Researcher: What is the target, and where does the antibody sit on it?

Modeller: It is Pag, a phage-associated late gene activator. The antibody Fv sits against a patch of its strands. Every structure and binding effect here is computed, not measured.

Researcher: The target sequence is: MNCPKCSHAAHTRSSVQLSENTKERYNQCQNINCGCTFKSLETVTDIIMCPGKVNPAPPHPSRVTTKTAQGQLWL

The starting Fv, with its heavy chain (HC) and light chain (LC) each numbered sequentially, is: VH: QVQLKESGPGLVAPSQSLSITCTVSGLSHTKYYANWVRQPPGKGLEWLGMIHFLGYTRYNSTLKSRLSISKDNSKSQIFLKMNSLQTIDDARYYCVRDDYSINALAYWGQGTLVTVSA VL: QAVVTQESALTTSPGETVTLTCRSSTGAVTDENGVNWVQEKPDHLFTGLIGALGSRVPGVPARFSGSLIGDKAALTITGAQTEDEAIYFCALLLDNEWVFGGGTKLTVL

Structure prediction before any mutation:
């Protein structure tokens, strides 16, 4: 998603699922000279191809998503 | 000044419905989340559900079949309806306005006590 | 069912720094969990302190700060005051639902 102020890439920092089809995102511009934060809505508008029946995925093997000392961000 | 005021029935007979109105002043009517939270006597907090200013709703999955949340922006009101009350539903019920700029459970009403008499 | 765990009680003294923690049974606490901190004082007076991403609610004293430490969320009170004696709840957004911890009773002696 592009920053509405400077057009540089923006990353989602957090989100809230508002419905099965709509998510609200809190975004951070990745341009260190801009720093804009903004909210956006993302909506599924159409399902083009879908399997008839979907089995649940197997439980993922234990995945450690660790925040390294460098990865922790304070606001 | 920000004020949230819950208005409810106080006493509810078993198996009946609960309706609570939250009236909000001092906050925007155009961008918000509103949440309902309850606290049973001597226990912790339980989230019931929320409504987004665009009308999207989400509910506690264990209670979803009994809950309905709605709003009236022209009156700055948020509504909770809960069906089929039992004594386990005894609690103080709170409305909570989010700070839309951040996802915050920022402003709480005083809560309204609901007692289900057996 | 996800469980959010907090210390049941902590004791500190005026002027001291105290840290409250908040852990999720589902894994490490991250920015996706929208960590919130809420204070309860008598009689049933709830006020929000910290919203998502460590954001302080307007009007909350600067001595309150939110962070992520290791796999947990943390609320730090830098220079605790006697009026900070309260119950502190964390709330995490888990599977799109708010789940509250059991609350930490903070005593300031």
């Amino acid at each position: 998603m592009n920053c509405p102020k400077c057009s540089h890439a923006a990353h989602t920092r957090s989100s809230v699922q508002l419905s099965e089809n709509t998510k609200e995102r809190y975004n951070q511009c990745q341009n260190i000279n801009c720093g804009c934060t903004f909210k956006s809505l993302e909506t599924v508008t159409d399902i083009i191809m879908c399997p008839g029946k979907v089995n649940p995925a197997p439980p993922h093997p234990s995945r450690v998503t660790t925040k390294t000392a460098q990865g922790q961000l304070w606001l | 000044q920000v004020q949230l005021k819950e208005s409810g029935p106080g006493l509810v007979a078993p198996s009946q419905s609960l309706s609570i109105t939250c009236t909000v002043s001092g906050l925007s009517h155009t961008k918000y989340y509103a949440n309902w939270v309850r606290q049973p006597p001597g226990k912790g907090l339980e989230w019931l559900g929320m409504i987004h200013f665009l009308g999207y709703t989400r509910y506690n999955s264990t209670l979803k079949s009994r809950l309905s949340i709605s709003k009236d922006n022209s009156k700055s009101q948020i509504f909770l309806k809960m069906n089929s009350l039992q004594t386990i539903d005894d609690a103080r019920y709170y409305c909570v306005r989010d700070d839309y700029s951040i996802n915050a459970l920022a402003y709480w009403g005083q809560g309204t006590l609901v007692t289900v008499s057996a | 069912q996800a469980v959010v765990t907090q210390e049941s009680a902590l004791t500190t003294s005026p002027g001291e720094t105290v840290t409250l923690t908040c852990r999720s049974s589902t894994g490490a606490v991250t920015d996706e969990n929208g960590v919130n901190w809420v204070q309860e004082k008598p009689d049933h007076l709830f006020t929000g302190l910290i919203g998502a991403l460590g954001s302080r609610v307007p009007g909350v004293p600067a001595r309150f700060s939110g962070s992520l430490i290791g796999d947990k969320a943390a609320l730090t009170i830098t220079g605790a005051q006697t009026e900070d004696e309260a119950i502190y709840f964390c709330a995490l957004l888990l599977d799109n639902e708010w789940v509250f911890g059991g609350g930490t009773k903070l005593t300031v002696l």

What touches what?

Modeller: The HC covers target Leu18, Ser19, Thr22, Glu24 and Lys39. The LC meets target Arg13 and Tyr26, and both chains reach target Gln17.

Researcher: Take HC Ser101→Asp with LC Leu53→Phe. The serine grazes target Tyr26 and Lys39, and the leucine rests on Arg13 and Tyr26.

Modeller: Predicted binding is stronger, and this becomes the running best. Asp101 only brushes target Tyr26, while Phe53 keeps the leucine's contacts and adds Ser14. A flat ring plausibly suits the arginine and tyrosine, though either mutation could contribute.

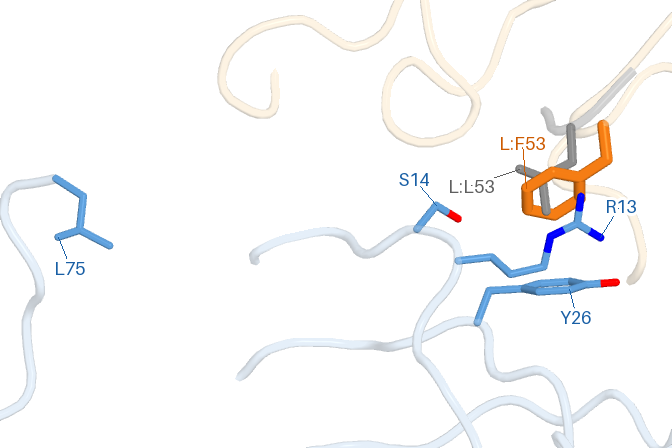
LC Leu53→Phe near target Arg13, Ser14 and Tyr26, with the old side chain gray, the new one orange and target residues blue. Throughout, dashed lines are the polar contacts of just the one model drawn; only those that persist from model to model count as bonds in the text.

Researcher: What about HC Leu54→Lys with HC Tyr56→Phe? Leu54 hardly reaches target Leu41, and Tyr56 lies against Leu18, Ser19 and Thr22.

Modeller: The pair is predicted to be neutral, so the running best stays. Lys54 packs against target Leu41, Phe56 keeps the tyrosine's contacts, and LC Glu32 gains contacts with target Ser14 and Ser15. The tyrosine's hydroxyl looks dispensable.

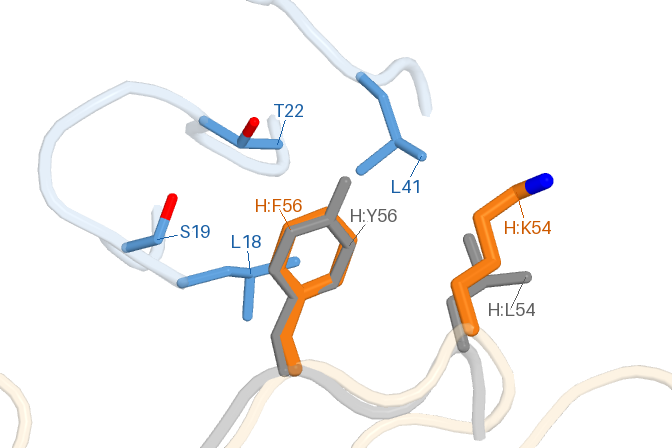
HC Tyr56→Phe and Leu54→Lys with target Leu18, Ser19, Thr22 and Leu41.

Researcher: And HC Leu54→Val with HC Asn103→Glu? The asparagine hydrogen-bonds to target Lys39.

Modeller: Predicted binding is greatly reduced, and no reliable pose emerges. Glutamate might seem a natural partner for lysine, but it is longer than asparagine and could be repelled by target Glu24. The valine's share is unknown.

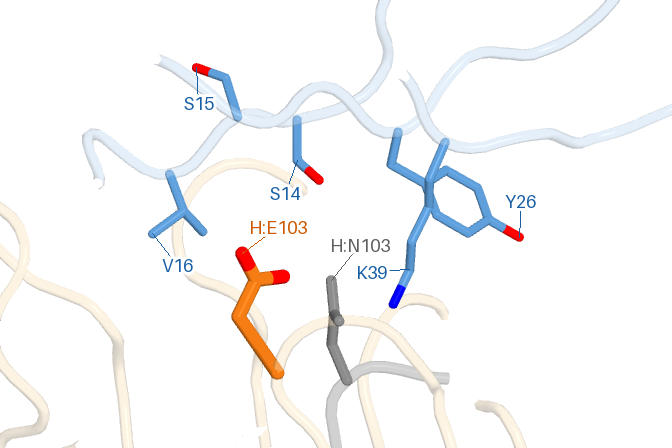
HC Asn103→Glu with target Val16, Tyr26 and Lys39.

Researcher: Next is HC Tyr100→Ala with LC Glu32→Asp. Tyr100 packs against target Glu24 and Lys39, hydrogen-bonding to the first and, through its backbone, to the second. Glu32 skims Arg13 and Ser14.

Modeller: This variant scores far below the running best, with no dependable placement. Alanine lacks both ring and hydroxyl, which seems likelier to matter than shortening a peripheral glutamate.

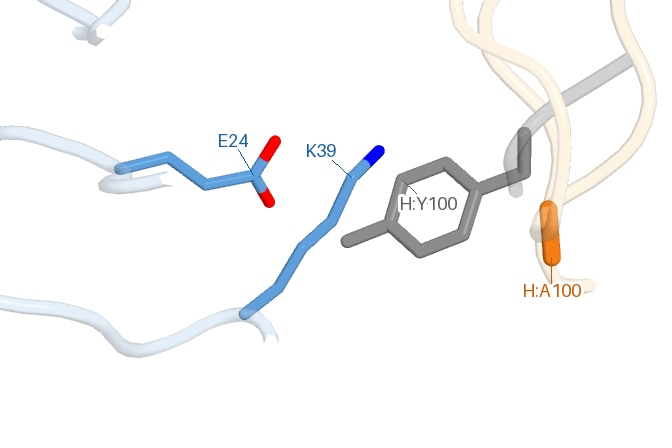
HC Tyr100→Ala, laid onto the earlier pose, with target Glu24 and Lys39.

Researcher: How about LC Gly34→Glu with LC Ser55→Asn? Neither original residue has a steady target contact.

Modeller: Predicted binding is improved, and both carry forward. Glu34 packs against target Ser14 and hydrogen-bonds to it, while Asn55 just reaches Tyr26. Giving an exposed serine a polar partner may explain the gain, but the mutations are not separated.

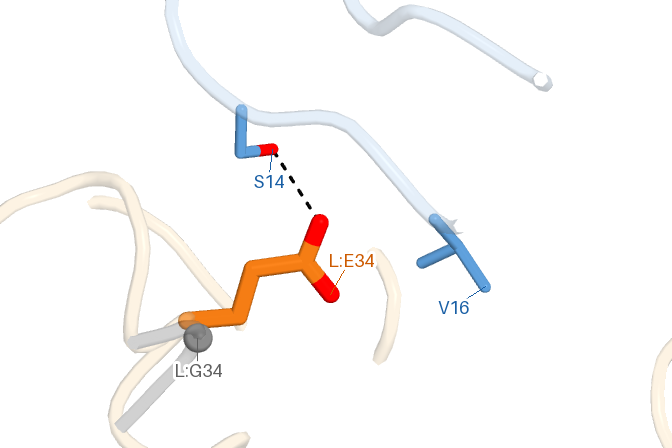
LC Gly34→Glu with target Ser14 and Val16.

Researcher: Now HC Tyr33→Arg with HC Leu54→Ile. Tyr33 lies against target Leu18 and Glu24 and hydrogen-bonds to Glu24.

Modeller: Predicted binding is about unchanged, and neither is kept. Arg33 loses those contacts and sits near the like charge of target Lys39. Ile54 still grazes Leu41, and HC Tyr56 gains a hydrogen bond to Thr22. The contacts do not really explain the tolerance.

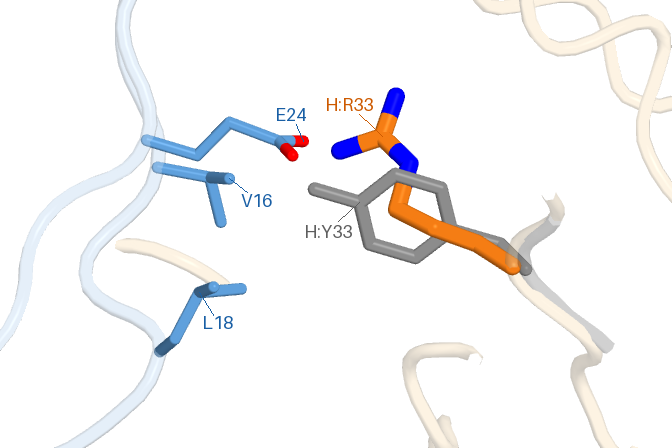
HC Tyr33→Arg with target Val16, Leu18 and Glu24.

Researcher: What of HC Tyr56→Arg with LC Phe53→Ile? One ring covers target Leu18, Ser19 and Thr22, the other Arg13, Ser14 and Tyr26.

Modeller: The pair is predicted to be strongly deleterious, leaving no trustworthy pose. Both chains probably lose flat packing surface, and either loss could be responsible.

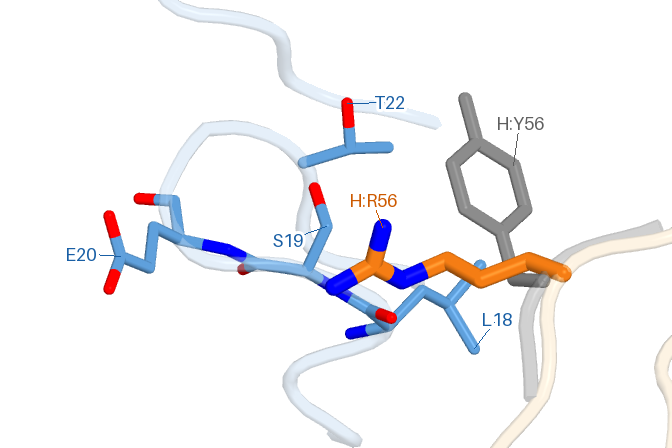
HC Tyr56→Arg, laid onto the earlier pose, with target Leu18, Ser19 and Thr22.

Researcher: And HC Leu54→His, beside target Leu41, with LC Phe53→Lys, at the ring against Arg13, Ser14 and Tyr26?

Modeller: Predicted binding is much weaker, and the Fv finds no convincing position. Lysine would replace a ring with a positive charge beside target Arg13, a plausible cause, although the histidine may contribute.

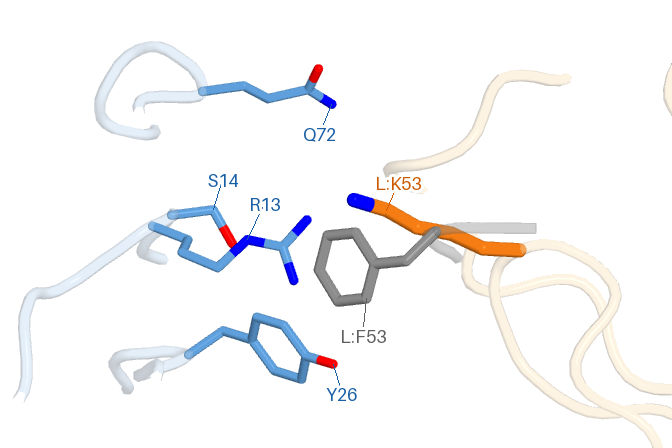
LC Phe53→Lys with target Arg13, Ser14 and Tyr26.

Researcher: Consider LC Phe53→Arg, at that same ring, with LC Leu93→Gln. Leu93 lightly touches target Ser15 and Val16.

Modeller: It scores far below the running best. Arg53 packs against target Arg13 and Tyr26 and hydrogen-bonds to Ser14, but Gln93 has no steady contact and the pose shifts. LC Glu34 loses its packing on Ser14, and HC Asp101 loses a backbone hydrogen bond that the running best makes to Tyr26. Charge repulsion by Arg13 may again be involved.

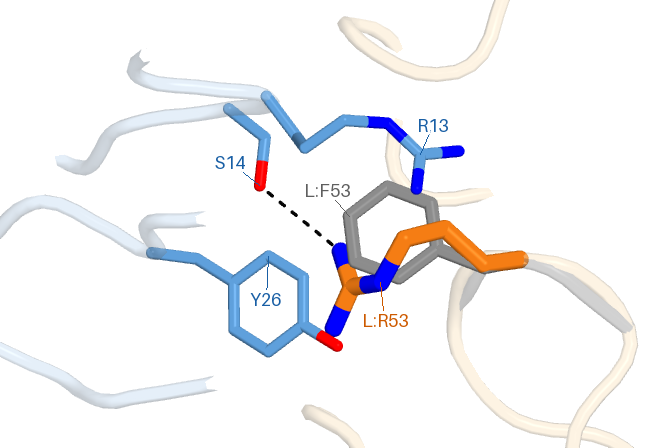
LC Phe53→Arg, with the old binder laid onto the new pose, near target Arg13, Ser14 and Tyr26.

Researcher: What happens with HC Tyr33→Phe and HC Arg58→Asn? Tyr33 contacts target Leu18 and Glu24. Arg58, initially hydrogen-bonded to the Gln17 backbone, now rests on Val16.

Modeller: Predicted binding is sharply reduced, with no credible pose. Phenylalanine cannot hydrogen-bond to target Glu24, yet the Arg33 variant tolerates losing that bond. Position 33 may need some polar group, or Asn58 may be at fault.

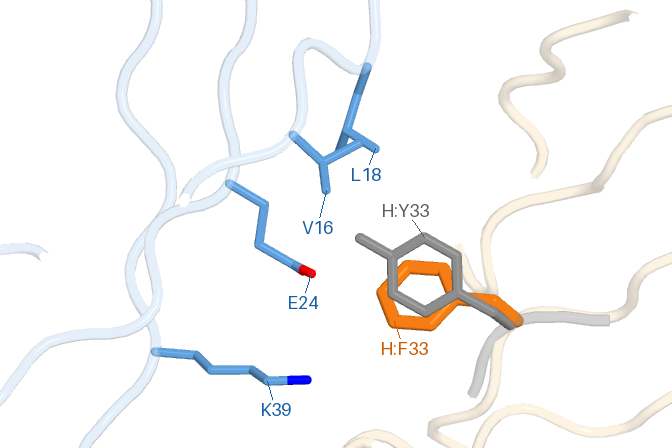
HC Tyr33→Phe, laid onto the earlier pose, with target Leu18, Glu24 and Lys39.

Researcher: And HC Tyr56→Phe with HC Arg58→Val? The tyrosine covers target Leu18, Ser19 and Thr22, and the arginine touches Val16.

Modeller: This is predicted to be beneficial and becomes the running best. Phe56 retains the packing, while Val58 brushes target Gln17 and Leu18. Since Phe56 appears earlier in a neutral pair, valine is the likelier contributor. A compact nonpolar group may suit the edge of Leu18, though such light contacts explain little.

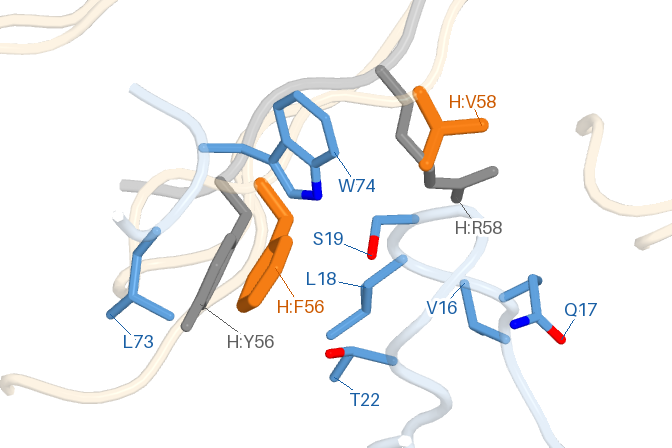
HC Tyr56→Phe and Arg58→Val with target Val16, Gln17, Leu18, Ser19 and Thr22.

Researcher: How does HC Gly55→Ala with HC Thr57→Trp fare? The glycine has no steady contact, and the threonine grazes target Leu18.

Modeller: Predicted binding is weaker. Ala55 makes no steady contact either, and Trp57 packs against target Trp74, outside the main site. Added bulk or the loss of a flexible glycine may strain the loop.

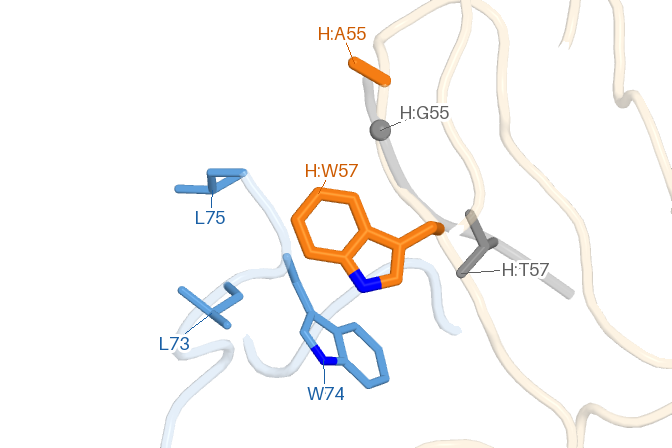
HC Thr57→Trp and Gly55→Ala with target Leu73, Trp74 and Leu75.

Researcher: Suppose HC Phe56→Tyr and LC Phe53→Leu restore the starting residues. Phe56 covers target Leu18, Ser19 and Thr22, and Phe53 covers Arg13, Ser14 and Tyr26.

Modeller: The variant scores below the running best. Tyr56 keeps its contacts, but Leu53 misses target Ser14 and the pose moves. HC Tyr100 lets go of Glu24 and HC Tyr33 of Leu18, despite new contacts with Lys39, Leu18 and Tyr26. The LC ring may help hold the whole Fv in register.

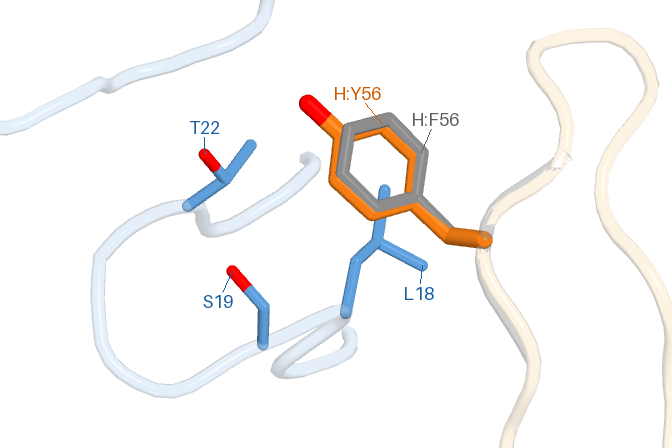
HC Phe56→Tyr, with the old binder laid onto the new pose, near target Leu18, Ser19 and Thr22.

Researcher: What about HC His52→Met with LC Glu32→Lys? His52 packs against target Leu18 and hydrogen-bonds to Glu24, while Glu32 skims Arg13 and Ser14.

Modeller: Predicted binding is far weaker, and no pose is reliable. Methionine cannot replace the bond to target Glu24, and lysine brings positive charge near Arg13. Either could account for it.

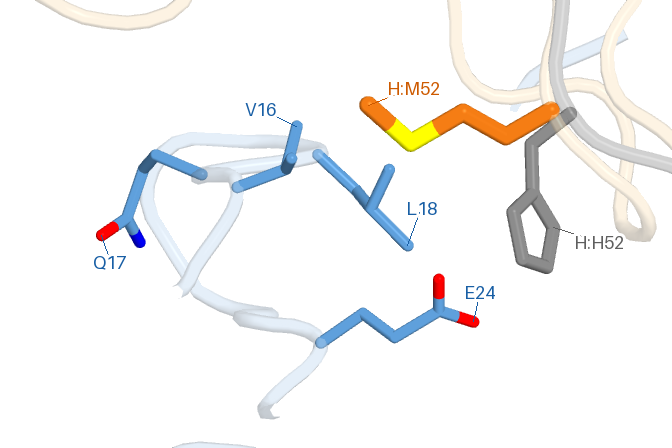
HC His52→Met, laid onto the earlier pose, with target Leu18 and Glu24.

Researcher: And HC His29→Ser with HC Phe56→Tyr? His29 has no steady contact, and Phe56 lies on target Leu18, Ser19 and Thr22.

Modeller: The pair is predicted to be neutral, so the running best stands. The pose shifts, but Tyr56 keeps the same partners and Ser29 gains none. Either ring seems acceptable at 56, which points to LC Phe53→Leu as the cost in the double reversion.

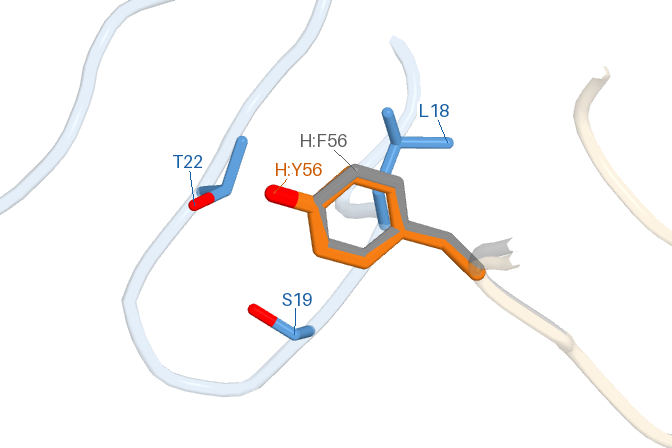
HC Phe56→Tyr, with the old binder laid onto the new pose, beside target Leu18, Ser19 and Thr22.

Researcher: Which design is best overall?

Modeller: The one carrying HC Tyr56→Phe, Arg58→Val and Ser101→Asp, with LC Gly34→Glu, Leu53→Phe and Ser55→Asn. Its predicted binding is far stronger than the start's, with moderate confidence in the interface.

Its sequence is: VH: QVQLKESGPGLVAPSQSLSITCTVSGLSHTKYYANWVRQPPGKGLEWLGMIHFLGFTVYNSTLKSRLSISKDNSKSQIFLKMNSLQTIDDARYYCVRDDYDINALAYWGQGTLVTVSA VL: QAVVTQESALTTSPGETVTLTCRSSTGAVTDENEVNWVQEKPDHLFTGLIGAFGNRVPGVPARFSGSLIGDKAALTITGAQTEDEAIYFCALLLDNEWVFGGGTKLTVL

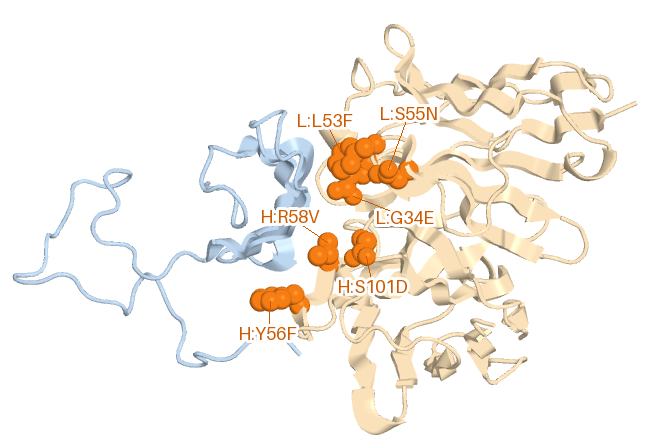
The whole final complex, with the target pale blue, the binder pale orange and side chains that differ from the start as orange spheres.

Researcher: What does this target want from a binder?

Modeller: The predictions favor an aromatic ring at LC 53 against target Arg13, Ser14 and Tyr26, and another at HC 56 over Leu18, Ser19 and Thr22. They favor keeping HC His52 and Tyr100 as hydrogen-bond partners for target Glu24, and HC Asn103 for Lys39. HC Tyr33 also bonds to Glu24, though arginine is tolerated there.

The preferred design pairs acidic LC Asp31 and Glu34 with target Arg13 and Ser14, respectively. LC Asn96 and HC Asp101 hydrogen-bond to target Gln17 and Tyr26, and HC 58 is a small nonpolar valine.

With the caveat that every mutation comes paired, the predictions argue against positive charge near target Arg13, removing those rings or the HC His52 and Tyr100 hydrogen bonds, and adding bulk at HC 55 and 57.